# Minibinder swaps against a nucleotidyl transferase domain

A phenylalanine set in a glycine-rich loop marks this site on the target, a nucleotidyl transferase domain-containing protein from Gammaproteobacteria. The site is built mostly of loops, and the binder is a helical minibinder of 71 residues. Every structure and binding effect described here is computed, not measured.

Target sequence: MNAVILAAGFGRRLLPLTKDIPKPLLKVRGKNLIDYHIESLSKAGIGKIIINTHYLPELIEDHVSEKYQGLDIQFSREDKILGTGGGLKQAASLLNDDPILVINTDNFLEEDYKKFINNSSSRVFVCKDKNGDFDIQDGKVKVGADKTYRFIGISIVKKSDILEVGHDEFDYWQDYLKLKAIDGNLLAEEIDFNCYHVGTIESLNNINHE

Starting binder: SDLSAYPRDARLEEIAREIYYRALERAPEQMRRGLEPHTDNIVFYLSLAISNPSAEVREEARQDLRSYFDY

Each round makes a swap in the parent, meaning the best design so far, and compares the variant with it.

## Round 1: P28Q

Binder Pro28 sits in the loop before helix 2 and rests against target Leu15 and Lys19. P28Q appears detrimental to predicted binding, so the parent stays. The variant cannot be placed reliably on the target. Proline's ring may supply both a compact nonpolar surface and a stiff backbone, and glutamine offers neither.

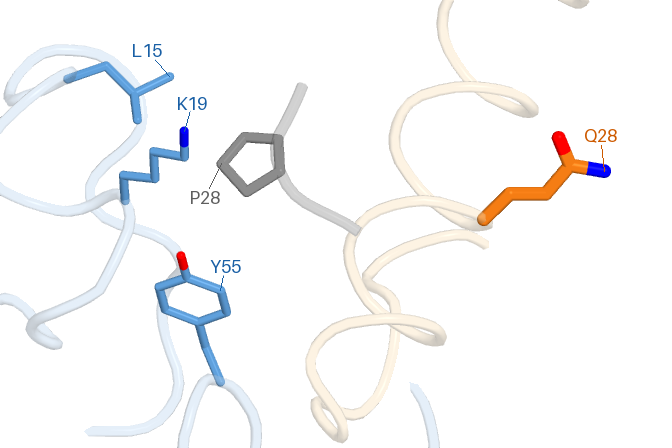
P28Q laid onto the parent's pose near target Leu15, Lys19 and Tyr55, with the old side chain gray, the new one orange and target residues blue. Each close-up shows one of several predicted models, with close polar atoms joined by dashes; the text follows the consensus of the predictions, so the two can differ.

## Round 2: P28D

The same proline, beside target Leu15 and Lys19, becomes aspartate. Were the binder to take on P28D, the expected result would be a loss of binding, and Pro28 is kept. Again no dependable bound structure emerges. Any attraction to the target's lysine seems too little to replace the ring's shape and rigidity.

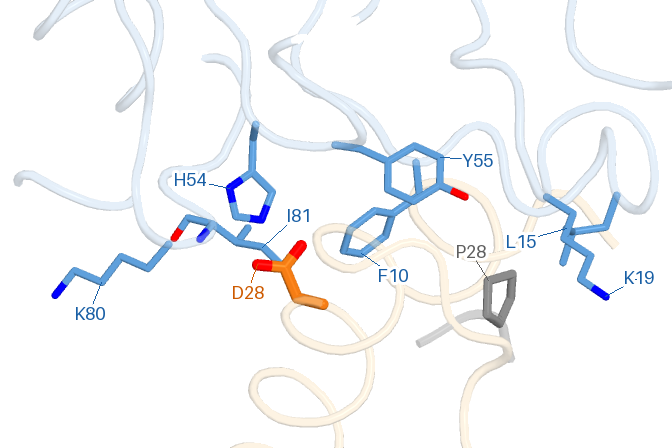
P28D laid onto the parent's pose, with target Phe10, Leu15, Lys19, His54, Tyr55, Lys80 and Ile81.

## Round 3: M31E

Binder Met31, on helix 2, lies against target Phe10, Leu15 and Tyr55. With M31E, predicted target engagement is reduced relative to the parent, and the swap is dropped. The variant's position on the target is uncertain. A likely cause is the cost of stripping water from a carboxylate to bury it among hydrophobic side chains.

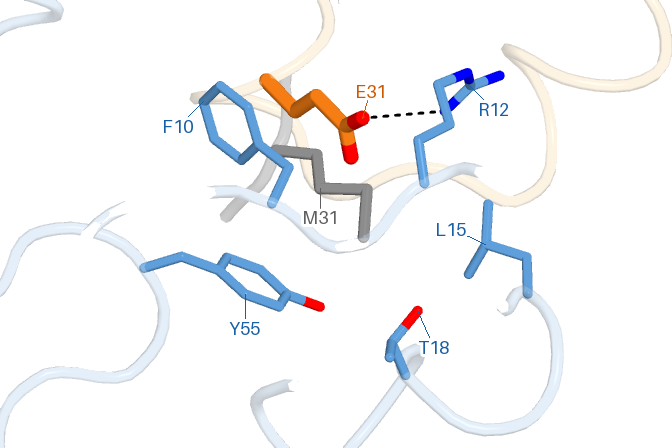
M31E with target Phe10, Arg12, Leu15, Thr18 and Tyr55.

## Round 4: D70E

In the binder's C-terminal loop, Asp70 forms a salt bridge with target Arg12. D70E appears to harm modelled binding, so aspartate stays. The complex is too uncertain to show what glutamate touches. Since the charge is unchanged, the extra methylene may spoil the geometry of the pairing.

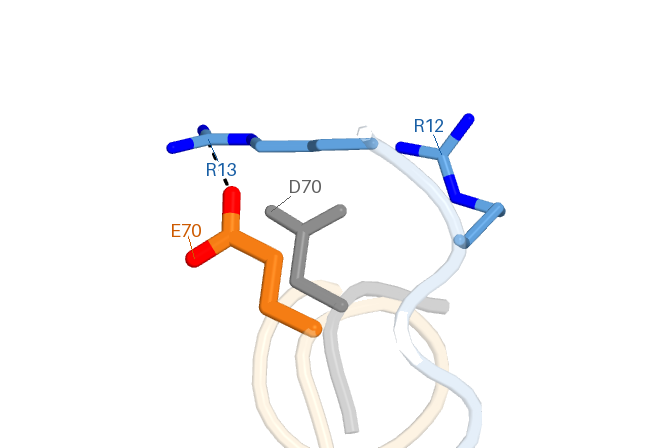
D70E beside target Arg12 and Arg13.

## Round 5: S67M

Binder Ser67, on helix 4, only grazes target Asp171. Adopting S67M would bring an improvement in predicted binding, and this variant becomes the parent. Methionine reaches target Gly83 and Phe170. Its long, flexible, nonpolar side chain probably fills space that serine leaves open, covering an aromatic residue and the exposed backbone at the glycine.

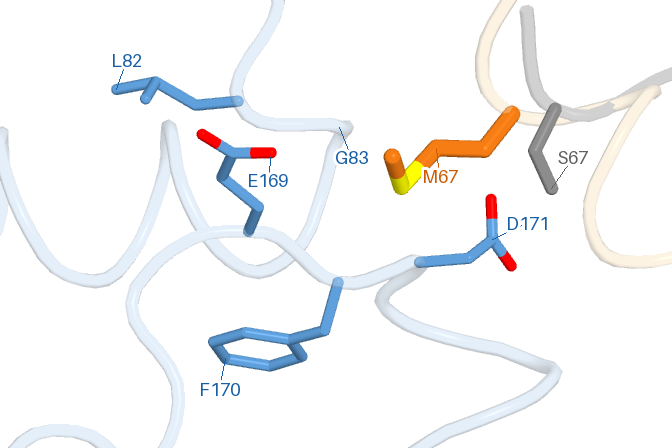
S67M with target Leu82, Gly83, Glu169, Phe170 and Asp171.

## Round 6: M31Y

In the new parent, binder Met31 touches target Phe10, Leu15, Thr18 and Tyr55. M31Y appears detrimental to computed binding and is not kept. Tyrosine meets target Phe10 and Arg12 but gives up Leu15, Thr18 and Tyr55, which suggests that a rigid ring cannot follow this surface as methionine does. A close approach of like charges, binder Asp64 and target Asp175, also disappears, evidently without making up the loss.

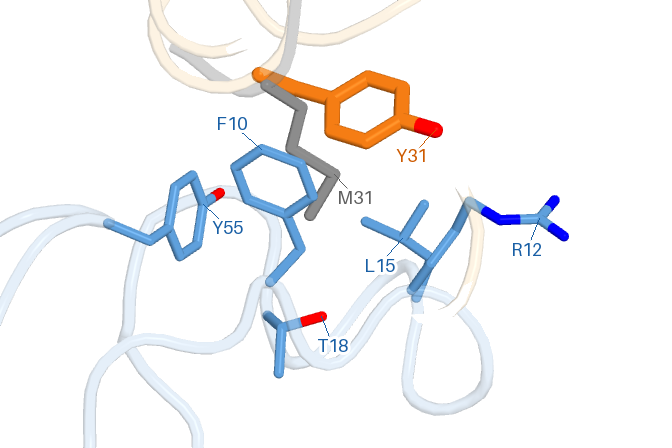
M31Y among target Phe10, Arg12, Leu15, Thr18 and Tyr55.

## Round 7: A27L

Binder Ala27, in the loop before helix 2, makes no consistent contact with the target. Were the binder to take on A27L, it would be expected to bind better, so the swap joins S67M in the parent. Leucine lies against target Arg12. Arginine has a hydrocarbon stem as well as a charged tip, and the gain plausibly comes from covering surface that alanine is too short to reach.

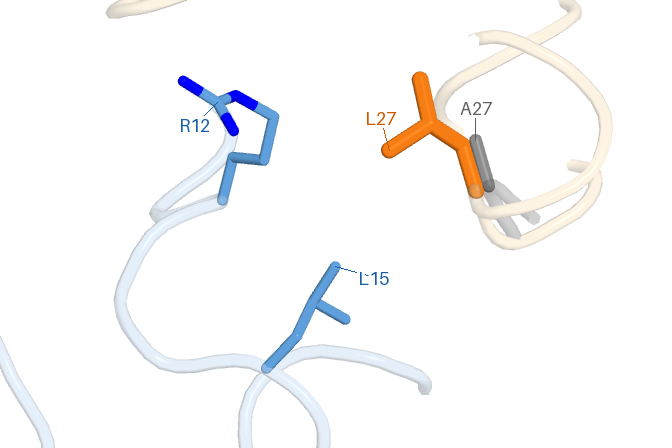
A27L near target Arg12 and Leu15.

## Round 8: Y71F

Tyr71, the binder's last residue, nestles against target Ala8, Gly9, Ile81 and Gly83. It hydrogen bonds to target Glu78, and its backbone bonds to that of target Phe10 and Gly11. Predicted engagement with Y71F is comparable to the parent's, and the parent stays.

Phenylalanine keeps the tyrosine's packing and adds contact with target Phe10 and His54, while the bonds to Glu78 and Gly11 go. Either the hydroxyl contributes little or the added packing offsets its loss.

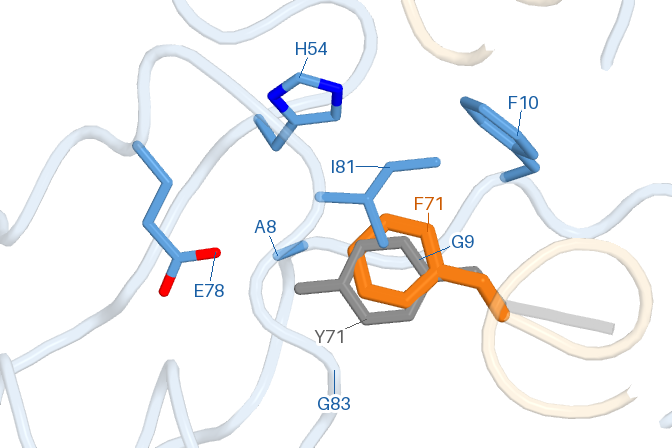
Y71F with target Ala8, Gly9, Phe10, His54, Glu78, Ile81 and Gly83.

## Round 9: L27F

Binder Leu27, which leans on target Arg12, becomes phenylalanine. L27F appears inconsequential for predicted binding, so leucine remains. The ring meets the same arginine and finds no further partner. Reaching that residue with a sizeable nonpolar group seems to matter more than whether the group is aromatic.

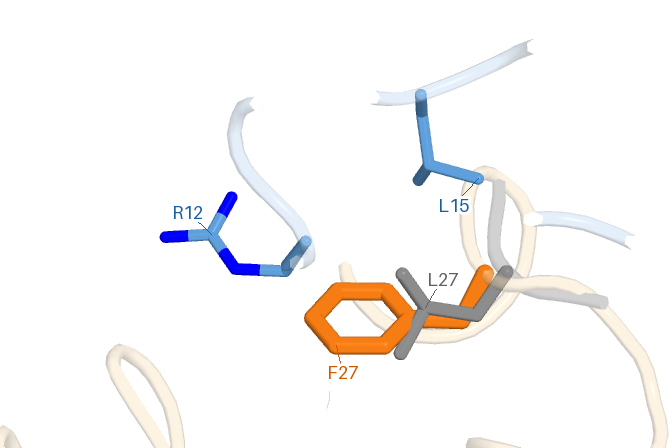
L27F near target Arg12 and Leu15.

## Round 10: M31S

Binder Met31 now contacts target Phe10, Arg12, Leu15, Thr18 and Tyr55. Taking on M31S would cause a large loss of predicted binding, and methionine stays. Of those target partners, serine retains only Phe10. Elsewhere, binder Leu35 gains contact with target Ile81, and binder His38 loses contact with target Lys80. The small polar side chain probably leaves most of the hydrophobic patch uncovered.

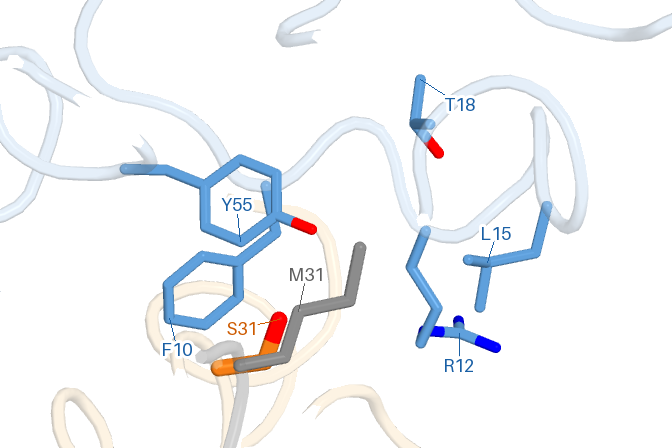
M31S with target Phe10, Arg12, Leu15, Thr18 and Tyr55.

## Round 11: L35M

Binder Leu35, a turn further along helix 2, presses against target Phe10. L35M leaves modelled target engagement about level with the parent and is not carried forward. Methionine touches the same phenylalanine.

Other contacts shift. Binder Tyr71 gains contact with target Phe10 and a hydrogen bond to the backbone of target Ala8, but loses its bond to target Glu78. Target Arg12 loses both its contact with binder Met31 and its salt bridge with binder Asp70. These changes may roughly cancel.

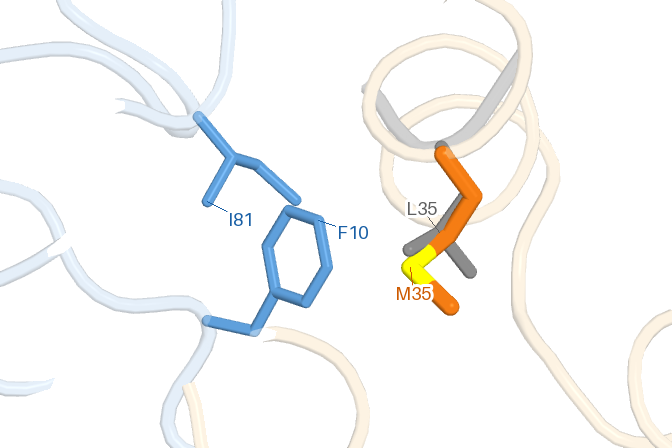
L35M beside target Phe10 and Ile81.

## Round 12: Y71W

The parent's Tyr71 sits against target Ala8, Gly9, Ile81 and Gly83, with hydrogen bonds to target Glu78 and the backbone of Phe10 and Gly11. Y71W appears beneficial to predicted binding and enters the parent alongside A27L and S67M.

Tryptophan holds the earlier packing and extends it to target Phe10, His54 and Thr84. The tyrosine's hydrogen bonds are gone, and target Arg12 loses its contact with binder Met31 and its hydrogen bond to the backbone of binder Phe69. The broader surface buried by the indole probably outweighs these losses.

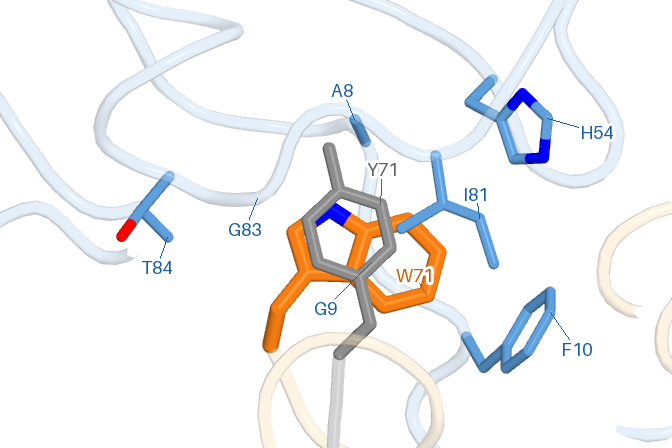
Y71W with target Ala8, Gly9, Phe10, His54, Ile81, Gly83 and Thr84.

## Round 13: L35S

Binder Leu35, still against target Phe10, becomes serine. Were the binder to take on L35S, the predicted result would be a severe loss of binding, so the parent is unchanged. No trustworthy placement on the target is found. Leucine may both shield the target's phenylalanine and steady helix 2, whereas serine is small, polar and a poorer helix former.

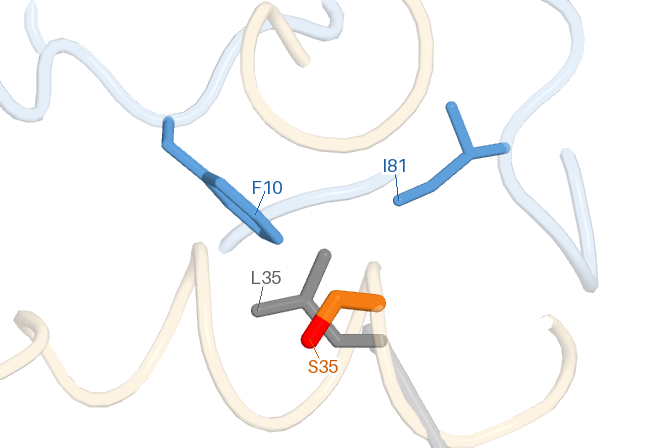
L35S laid onto the parent's pose, with target Phe10 and Ile81.

## Round 14: L35M

Methionine again replaces binder Leu35 at its contact with target Phe10, this time in a parent carrying Trp71. The computed effect of L35M is reduced target engagement, and leucine stays.

Methionine still meets the phenylalanine. Binder Trp71 gains a backbone hydrogen bond with target Phe10 but loses contact with target Thr84, while binder Met31 and Phe69 regain their interactions with target Arg12. These contacts do not clearly explain the decline, though the tryptophan may be seated less well. The contrast with round 11 suggests that a swap's effect depends on the rest of the binder.

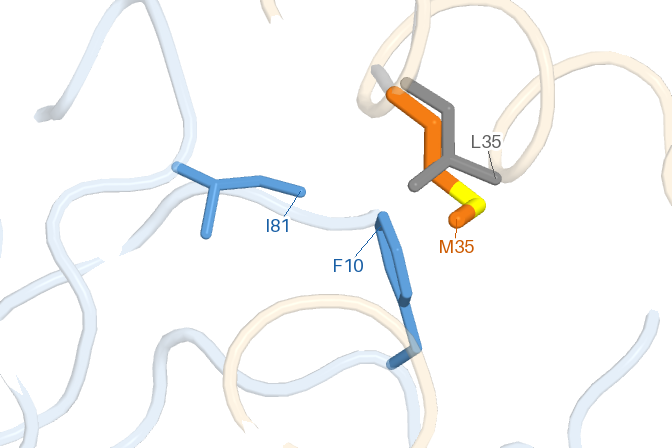
L35M next to target Phe10 and Ile81.

## Round 15: M67K

Binder Met67 lies against target Gly83, Glu169 and Phe170. M67K appears to weaken predicted binding and is set aside. Lysine still reaches target Gly83 and Phe170, but it loses Glu169 and forms no salt bridge despite the acidic neighborhood. The backbone of binder Phe69 recovers its hydrogen bond to target Arg12. The likely penalty is an unpaired charge in a spot better suited to nonpolar packing.

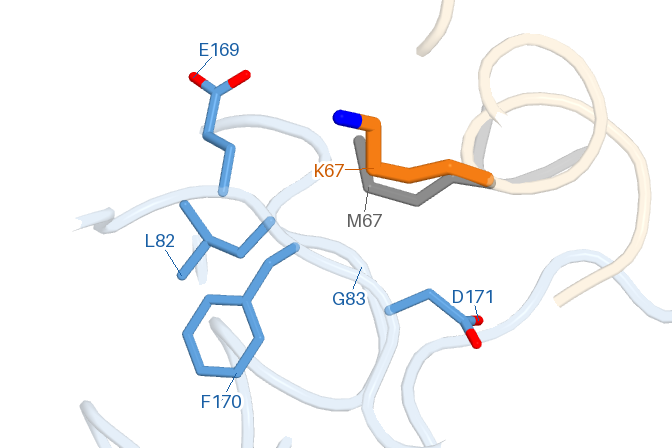
M67K with target Leu82, Gly83, Glu169, Phe170 and Asp171.

## Round 16: W71S

Binder Trp71 touches target Ala8, Gly9, Phe10, His54, Ile81, Gly83 and Thr84. With W71S, the binder would be expected to bind less well, so tryptophan is retained. Serine merely brushes target Gly9 and Phe10, presumably leaving empty the pocket that each of the aromatic residues occupies.

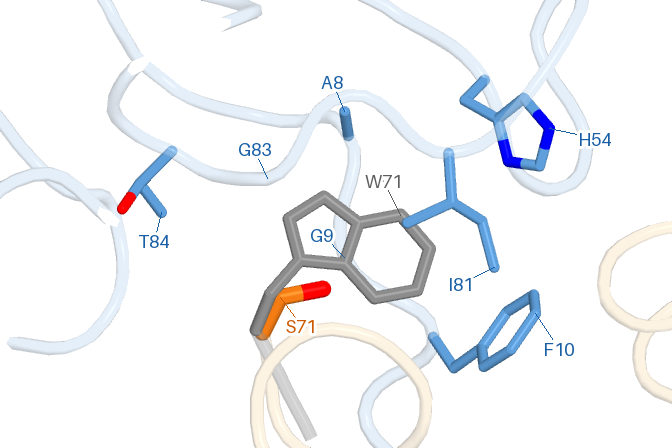
W71S with target Ala8, Gly9, Phe10, His54, Ile81, Gly83 and Thr84.

## The best design

The best design overall is A27L+S67M+Y71W. It is predicted to bind far better than the start, and its interface is modelled with confidence.

Final binder: SDLSAYPRDARLEEIAREIYYRALERLPEQMRRGLEPHTDNIVFYLSLAISNPSAEVREEARQDLRMYFDW

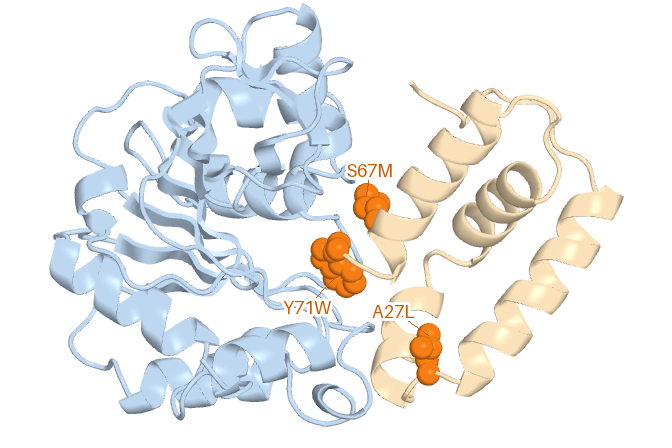
The whole final complex, with the target pale blue, the binder pale orange and the side chains of A27L+S67M+Y71W as orange spheres.

## What this target wants from a binder

The predictions favor well-fitted nonpolar coverage of target Phe10 and the surrounding loops. Binder position 71 does best with a large aromatic reaching between the target's Ala8 to Phe10 loop and its Ile81 to Thr84 stretch, with tryptophan ahead of tyrosine and phenylalanine about level with tyrosine. On binder helix 2, position 31 favors a flexible methionine across target Phe10, Leu15, Thr18 and Tyr55. Position 35 favors leucine against target Phe10, with methionine tolerated alongside binder Tyr71 but not Trp71.

Binder position 67 favors a long, uncharged side chain such as methionine reaching target Gly83 and Phe170, and position 27 favors leucine or phenylalanine against target Arg12. Binder Pro28 is best kept against target Leu15 and Lys19, as is binder Asp70 in its salt bridge with target Arg12.

The largest predicted losses come from serine at binder positions 31 and 35. The predictions also advise against serine at 71, tyrosine at 31, glutamine at 28 and lengthening the acid at 70. The charges tried at packing positions 28, 31 and 67 are best avoided too, even where the target offers an opposite charge nearby.